Student: Which target are we designing against, and what are the starting sequences?

Tutor: The target is the DUF3077 domain-containing protein from Pseudomonas, and the binder is a small helical protein.
Target sequence: MKKIVPDPPTDQPTFYVLTTPPLTREQAIARATSLMHRLSKAGEEYLKAETDEEIIFALDTLEILNEVLGGLISHIKRLESAS
Starting binder sequence: QEKEDKLVMLRKAKDKFREAIRSLQEALEIMEEALEELLEEEEEEEEEEEKELREFEREMREFIRAFEEYRQAFAEAMEKARKIRKAKEKKKKQ

Co-folded model of the target and the binder:
């Protein structure tokens, strides 16, 4: 039989784990805007790419930026519904 | 015949990506202009600033929609990159 009820966590540890709080909505928007400018540049590089290596590099760059930007946008949407 | 159909499909996918990234760039510019108006250091009535905030929020939602459409175009482009990678890995194994 497992001990399902651990010691009640103190409220303090929860707050300390969040001492680097998630970005505010304004911070997330600023980061998303900055990432979008980088994404725009990488997208233009993909459109200009002629060799297979250039294509792969540009799409790999875009993939990383898409993941980070997508996460920021999801975060912004969550904060919008909270306010 | 089938080769020509694939060329048309590849050209359409690249055109879709081009339009999606261009639309995203335009949405970003409009959103940034709305943000700059909101952040201007002017004495404004509360109603005018509230209007600017609503305009910025609308343009941000449009930017988010453009990003979602762009991701669909990107998924098509990434599928083609997978083919290029497979071809390169196959050549290295020869």
């Amino acid at each position: 039989m497992k001990k399902i009820v651990p010691d009640p966590p103190t409220d303090q540890p929860t707050f300390y784990v969040l001492t680097t709080p998630p970005l505010t909505r304004e911070q997330a928007i600023a980061r998303a805007t900055s990432l979008m400018h980088r994404l725009s540049k990488a997208g233009e590089e993909y459109l200009k790419a002629e060799t297979d290596e250039e294509i792969i590099f540009a799409l790999d760059t875009l993939e990383i930026l898409n993941e980070v930007l997508g996460g920021l946008i999801s975060h912004i949407k969550r904060l919008e519904s909270a306010s | 015949q089938e080769k020509e159909d694939k060329l048309v499909m590849l050209r359409k996918a690249k055109d879709k990506f081009r339009e999606a990234i261009r639309s995203l760039q335009e949405a970003l510019e409009i959103m940034e202009e709305a943000l700059e108006e909101l952040l201007e250091e002017e004495e404004e009535e509360e109603e005018e600033e509230e209007k600017e905030l609503r305009e910025f929020e609308r343009e941000m939602r449009e930017f988010i929609r453009a990003f979602e459409e762009y991701r669909q175009a990107f998924a098509e482009a990434m599928e083609k990159a997978r083919k290029i990678r497979k071809a390169k890995e196959k050549k290295k194994k020869q």
Every structure and outcome we discuss is a computer prediction; none of it has been measured in the lab.

Student: Begin with helix 1 of the binder. What does glutamate in place of Leu28 do?

Tutor: This mutant scores below the starting design, which stays the best design so far. Leu28 lies against the target's Thr33, Met36 and His37. Glu28 keeps Met36 and His37, adds Ser40 and hydrogen-bonds to His37, but loses Thr33. Nearby, the binder's Lys14 and Phe17 both lose contact with the target's Leu47. A likely reason is that a charged side chain suits this partly greasy patch less well than leucine.

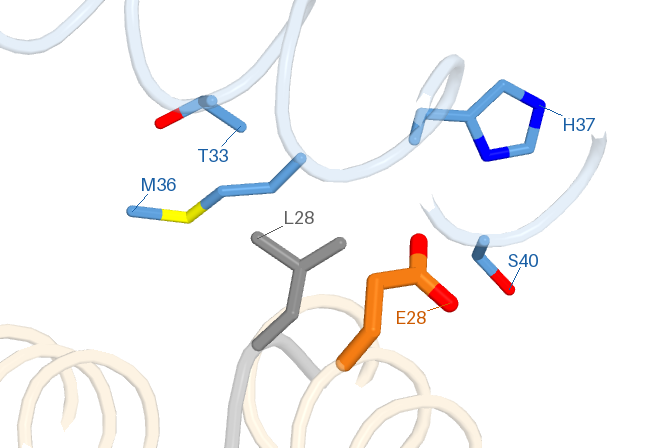
Close-up of glutamate in place of Leu28, with the old side chain in gray, the new one in orange and the target's Thr33, Met36, His37 and Ser40 in blue. The close-ups each come from a single predicted structure, whose polar contacts are dashed; the description keeps to bonds found in a majority of the models.

Student: Now three mutations on helix 2: aspartate in place of Glu57, valine in place of Phe63 and tryptophan in place of Ala77?

Tutor: Together they score far below the best design so far, so none is kept. Asp57 still forms the salt bridge with the target's Arg25, and Val63 still touches Met36. Trp77 stays against Tyr46 and gains a hydrogen bond to it. Elsewhere, the binder's Leu24 loses Met36. The local contacts mostly survive, so they don't explain the size of the drop, and no single mutation can be blamed.

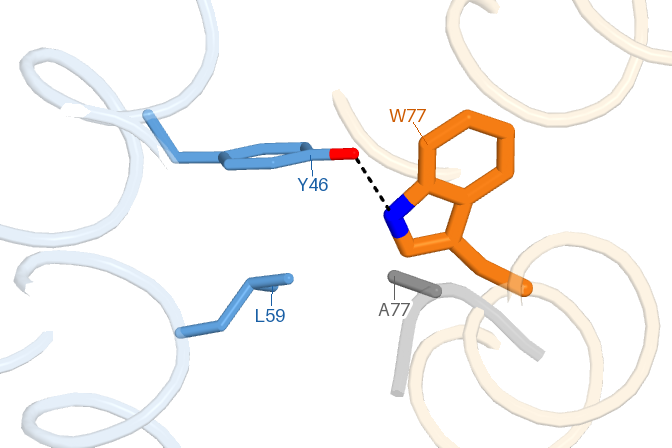
Close-up of tryptophan in place of Ala77, with the target's Tyr46 and Leu59.

Student: What about leucine in place of Glu32 on helix 1, with isoleucine in place of Phe63 and tyrosine in place of Ile64 on helix 2?

Tutor: That mutant also scores far below, and the best design so far is unchanged. Before, Glu32 touches the target's Thr33 and hydrogen-bonds to His37, Phe63 meets Met36, and Ile64 lies on Ile73 and Lys77. Afterwards the model can't place the binder reliably, so there are no new contacts to read. Losing the polar partner for His37 may contribute, but the three changes can't be separated.

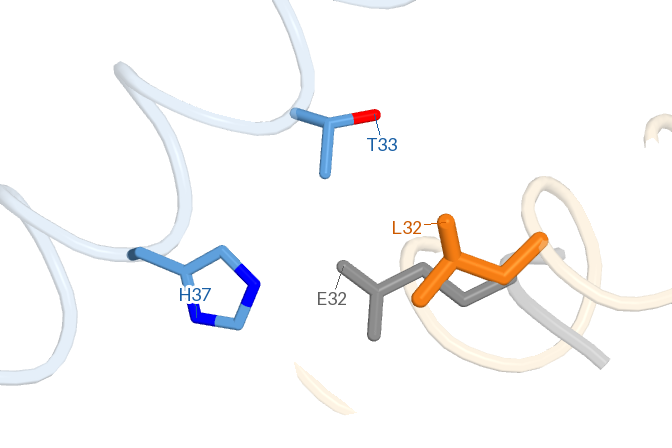
Close-up of leucine in place of Glu32, with the target's Thr33 and His37.

Student: Next, a single mutation on helix 1: lysine in place of Gln25?

Tutor: It scores far below the best design so far and is dropped. Gln25 hydrogen-bonds to the target's Ser40 and Glu44, an uncharged side chain among polar neighbors. With Lys25, the predicted placement is no longer trustworthy. Lysine's positive charge should be compatible with Glu44, so simple charge doesn't explain the fall, and neither do the contacts.

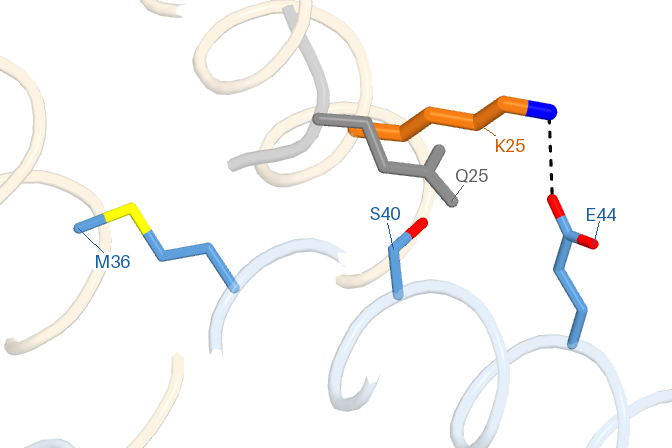
Close-up of lysine in place of Gln25, with the target's Met36, Ser40 and Glu44.

Student: And asparagine in place of Ile21 on helix 1, together with leucine in place of Phe56 and histidine in place of Arg85 on helix 2?

Tutor: The trio scores far below, so the best design so far stands. Ile21 only grazes the target's Leu39 and Leu47, Phe56 rests on Ile29, and Arg85 lies along Ile56 while forming a salt bridge with Asp60. The mutant has no dependable pose. Histidine is a weaker positive partner for Asp60 than arginine, which may be part of the cost, but the trio hides each share.

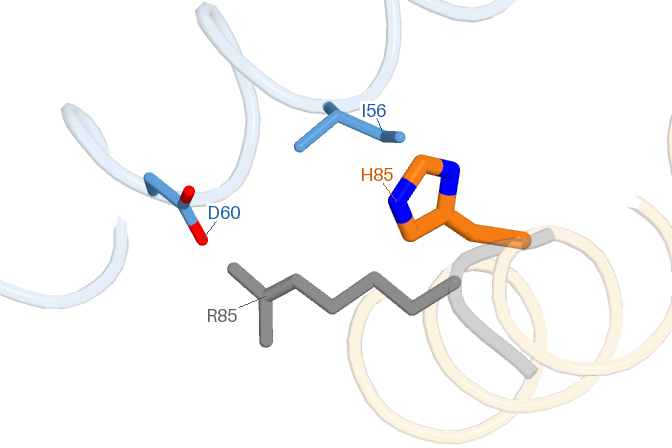
Close-up of histidine in place of Arg85, laid onto the earlier design's pose, with the target's Ile56 and Asp60.

Student: On helix 2, what does tyrosine in place of Met60 do?

Tutor: This one scores above the best design so far and replaces it, so Tyr60 is carried forward. Met60 touches the target's Ile29 and Ile76; Tyr60 keeps only Ile76. Elsewhere, the binder's Lys6 gains a salt bridge with Asp52, and Ala77 now reaches Leu59, while Ile64 lets go of Lys77. The gain may owe something to the new opposite-charge pair, since the contacts at position 60 itself don't increase.

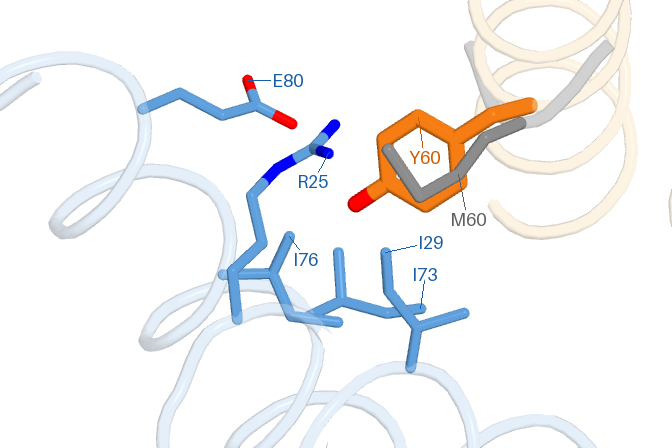
Close-up of tyrosine in place of Met60, with the target's Arg25, Ile29, Ile73, Ile76 and Glu80.

Student: With Tyr60 in place, try glutamate in place of Lys6 on helix 1, plus tyrosine in place of Phe74 and serine in place of Ala81 on helix 2?

Tutor: That mutant scores far below the best design so far, and all three mutations are discarded. Lys6 pairs with the target's Asp52, Phe74 sits among Leu59, Leu62 and Glu63, and Ala81 makes only slight contact with Ile56 and Leu59. No reliable pose follows. Glu6 would put a negative charge near Asp52, a plausible problem, though the other two changes may matter as well.

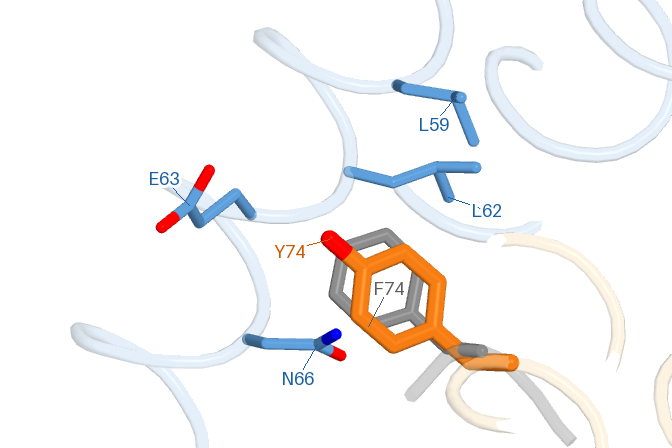
Close-up of tyrosine in place of Phe74, with the target's Leu59, Leu62, Glu63 and Asn66.

Student: What if methionine takes the place of Ala77, alone?

Tutor: It scores far below, so Ala77 stays. Ala77 touches the target's Tyr46 and Leu59; Met77 keeps only Tyr46. Away from the site, Lys6 loses its salt bridge with Asp52, and Lys14 loses its hydrogen bond to the backbone of Tyr46. The larger side chain probably crowds this spot and disturbs contacts around it.

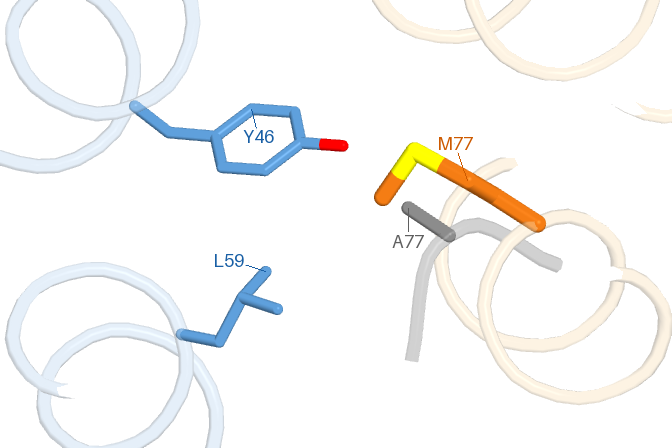
Close-up of methionine in place of Ala77, with the target's Tyr46 and Leu59.

Student: Does glutamate in place of Leu28 behave differently now that Tyr60 is present?

Tutor: No, it again scores below the best design so far, and Leu28 remains. Glu28 touches the target's Met36 and hydrogen-bonds to His37, but gives up Thr33. The binder's Lys6 also loses Asp52, and Lys14 loses the backbone of Tyr46. As before, the new polar contact seems not to repay what is lost.

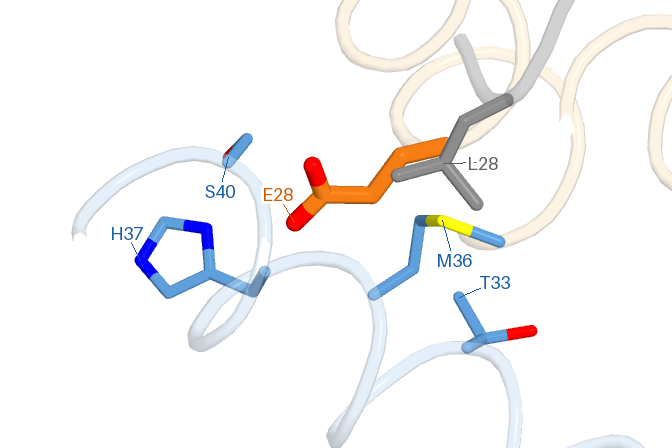
Close-up of glutamate in place of Leu28 beside Tyr60, with the target's Thr33, Met36, His37 and Ser40.

Student: And leucine in place of Phe56, this time by itself?

Tutor: It scores level with the best design so far, so it isn't adopted. Both Phe56 and Leu56 lie against the target's Ile29. Small gains, such as Tyr60 meeting Ile29, come with small losses, such as the binder's Lys88 releasing Glu53. Both side chains are greasy, which probably explains why either serves here.

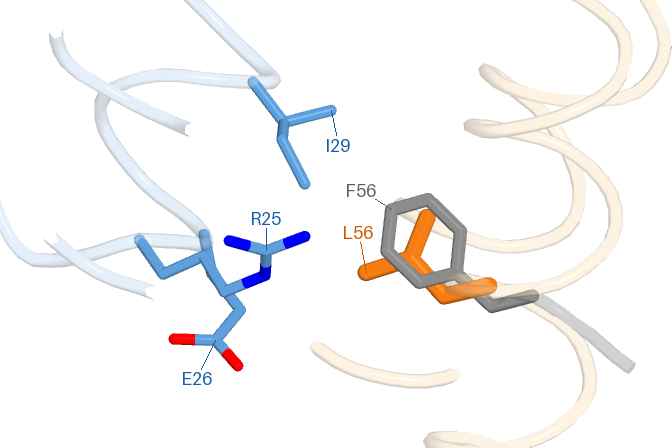
Close-up of leucine in place of Phe56, with the target's Arg25, Glu26 and Ile29.

Student: Now phenylalanine in place of Leu24 and valine in place of Met31, both on helix 1, with glutamine in place of Glu57 on helix 2?

Tutor: The combination scores far below, and the best design so far is kept. Phe24 holds the target's Met36 and adds Leu39 and Ser40. Val31 has no lasting contact, where Met31 only brushes Thr33, and Gln57 swaps a salt bridge with Arg25 for a faint touch. Lys6 also loses Asp52. Weaker charge pairing may contribute, but the mutations can't be told apart.

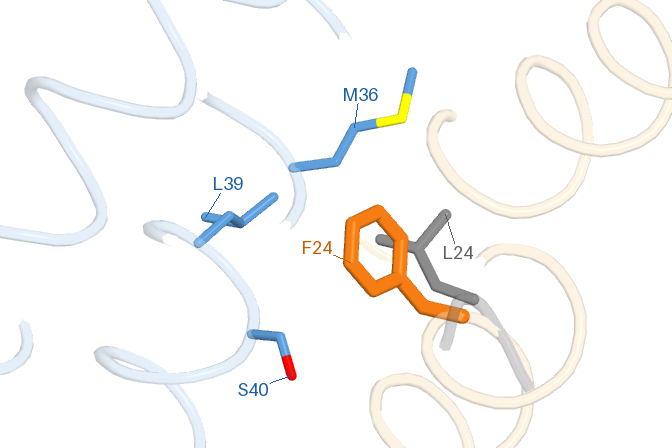
Close-up of phenylalanine in place of Leu24, with the target's Met36, Leu39 and Ser40.

Student: How about valine in place of Glu32 on helix 1, with lysine in place of Glu57 and tyrosine in place of Phe63 on helix 2?

Tutor: Far below the best design so far, so nothing carries over. Glu32 hydrogen-bonds to the target's His37, Glu57 pairs with Arg25, and Phe63 meets Met36. The mutant's pose can't be trusted. Lys57 would bring a positive charge toward Arg25, a likely handicap, but not one this trio can isolate.

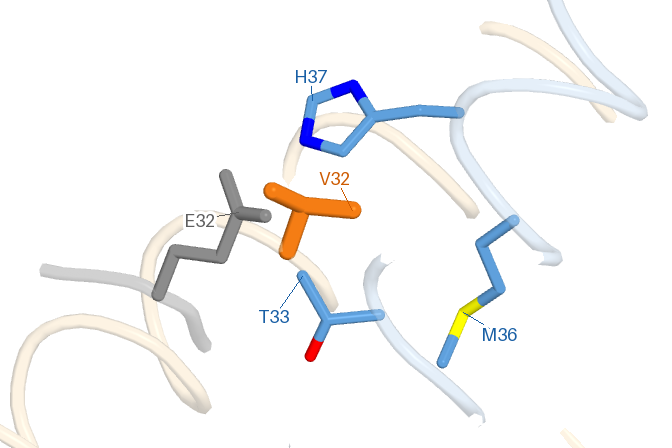
Close-up of valine in place of Glu32, with the target's Thr33, Met36 and His37.

Student: A gentler change on helix 2: lysine in place of Arg82?

Tutor: It scores below the best design so far, so Arg82 stays. Arg82 forms a salt bridge with the target's Glu63, while Lys82 finds no stable partner. The binder's Lys88 also loses Glu53. Both side chains are positive, so the sign of the charge isn't the issue; arginine's larger charged group may simply hold Glu63 more readily.

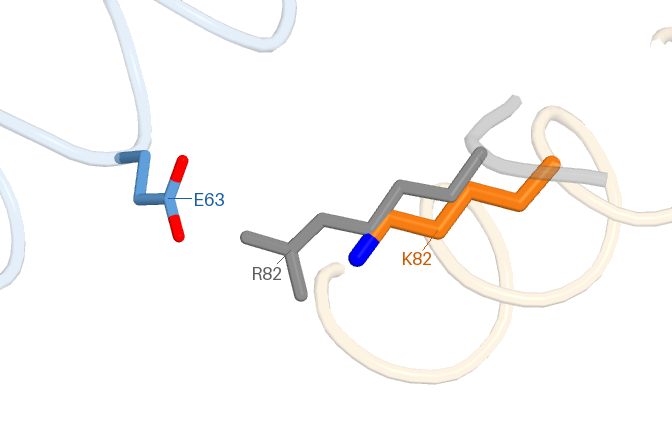
Close-up of lysine in place of Arg82, with the target's Glu63.

Student: Then phenylalanine in place of Ile64, also on helix 2?

Tutor: That scores far below, and Ile64 is retained. Ile64 touches the target's Ile73; Phe64 touches Ile73, Ile76 and Lys77. Despite this local gain, Lys6 loses Asp52, Lys14 loses the backbone of Tyr46, and Phe17 loses Gly43. The extra bulk probably upsets the fit elsewhere.

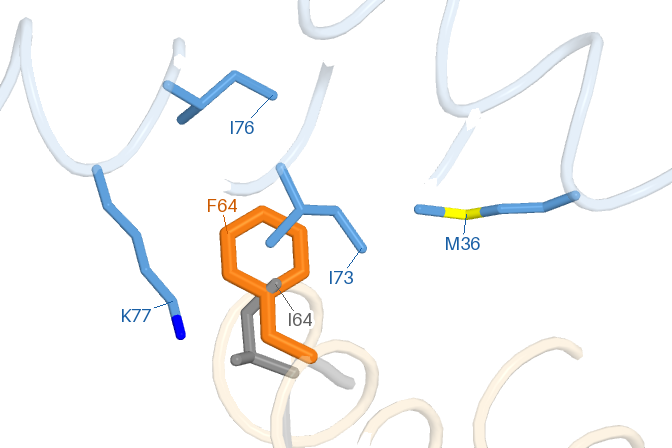
Close-up of phenylalanine in place of Ile64, with the target's Met36, Ile73, Ile76 and Lys77.

Student: What about histidine in place of Lys6 on helix 1, serine in place of Phe67 and leucine in place of Phe74 on helix 2?

Tutor: The mutant scores far below the best design so far and is rejected. Lys6 pairs with the target's Asp52, Phe67 covers Leu69, Gly70 and Ile73, and Phe74 sits against Leu59, Leu62 and Glu63. No credible pose remains. Small, polar Ser67 offers little to that greasy surface, a reasonable suspect, but the blame is shared.

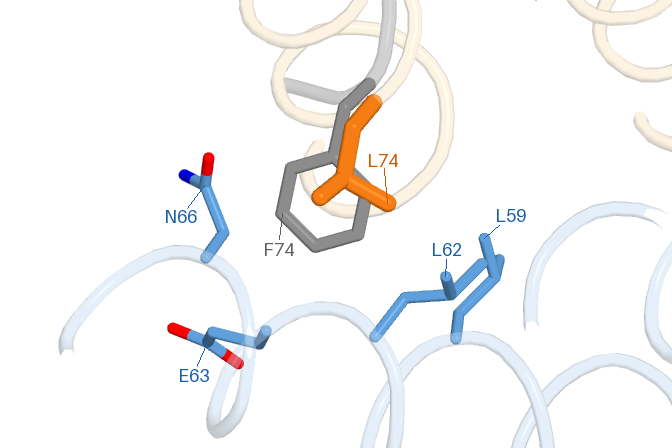
Close-up of leucine in place of Phe74, with the target's Leu59, Leu62, Glu63 and Asn66.

Student: Next, leucine in place of Ile21 and glutamate in place of Leu28 on helix 1, with glutamine in place of Glu57 on helix 2?

Tutor: Together they score above the best design so far, so all three join Tyr60 in the new best. Leu21 settles on the target's Gly43, where Ile21 only skims Met36, Leu39 and Leu47. Glu28 keeps Met36 but loses Thr33. Gln57 gives up the salt bridge with Arg25, yet also removes a negative charge close to Glu80, which may help. The contacts don't show which mutation matters most.

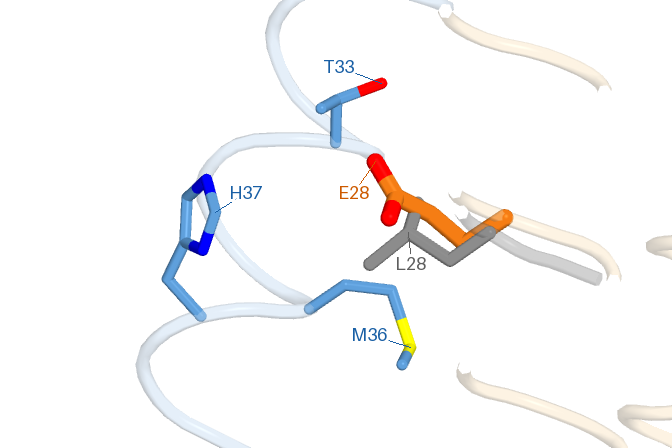
Close-up of glutamate in place of Leu28 in the triple mutant, with the target's Thr33, Met36 and His37.

Student: On that background, what does valine in place of Met31 on helix 1 do?

Tutor: It scores below the best design so far, and Met31 stays. Met31 rests on the target's Ile29; Val31 has no steady contact. Valine is shorter, so it probably can't reach as well. Gln25 regains contact with Ser40, and Ala77 with Leu59, but that doesn't make up the difference.

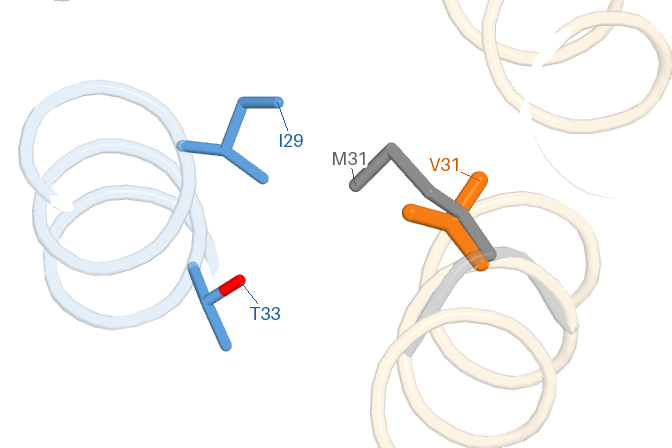
Close-up of valine in place of Met31, with the target's Ile29 and Thr33.

Student: So which design comes out best overall?

Tutor: The one carrying Leu21, Glu28, Gln57 and Tyr60, which scores above the starting design.
Final binder sequence: QEKEDKLVMLRKAKDKFREALRSLQEAEEIMEEALEELLEEEEEEEEEEEKELREFQREYREFIRAFEEYRQAFAEAMEKARKIRKAKEKKKKQ

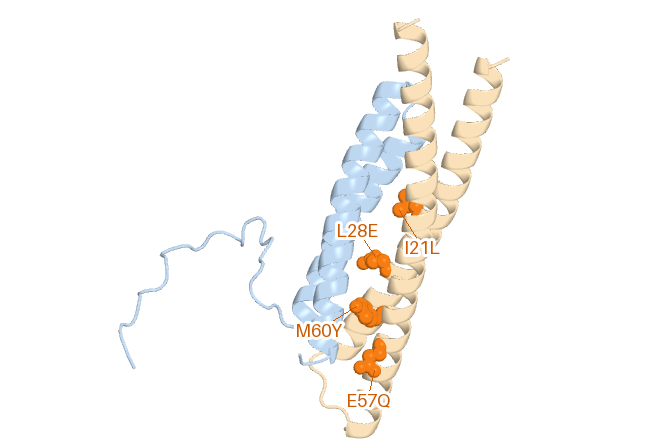
The whole final complex, with the target in pale blue, the binder in pale orange and the side chains that differ from the start as orange spheres.

Student: What, then, does this target want from a binder?

Tutor: The predictions favor greasy side chains along both helices. Phe17 meets the target's Gly43, Tyr46, Leu47 and Leu62; Phe67 and Phe74 cover Leu59, Leu62, Leu69 and Ile73. Phe63 sits on Met36. Replacements at 63, 67 and 74 fail only in groups, so their individual value is unproven.

Size matters too. Keep position 77 small and Ile64 unenlarged: methionine and phenylalanine, respectively, each score far below on their own. Keep Met31 long enough to reach Ile29. Position 56 accepts phenylalanine or leucine, and tyrosine is favored at 60.

Around the greasy core, the predictions favor Gln25 near Ser40, Arg82 opposite Glu63, and Lys6 opposite Asp52, though Lys6 is tested only in groups. Avoid lysine at 25 and at 82. Glutamate at 28 depends on context: it scores below alone, twice, but belongs to the winning trio with Leu21 and Gln57. Treat those three as a set, because no mutant separates them.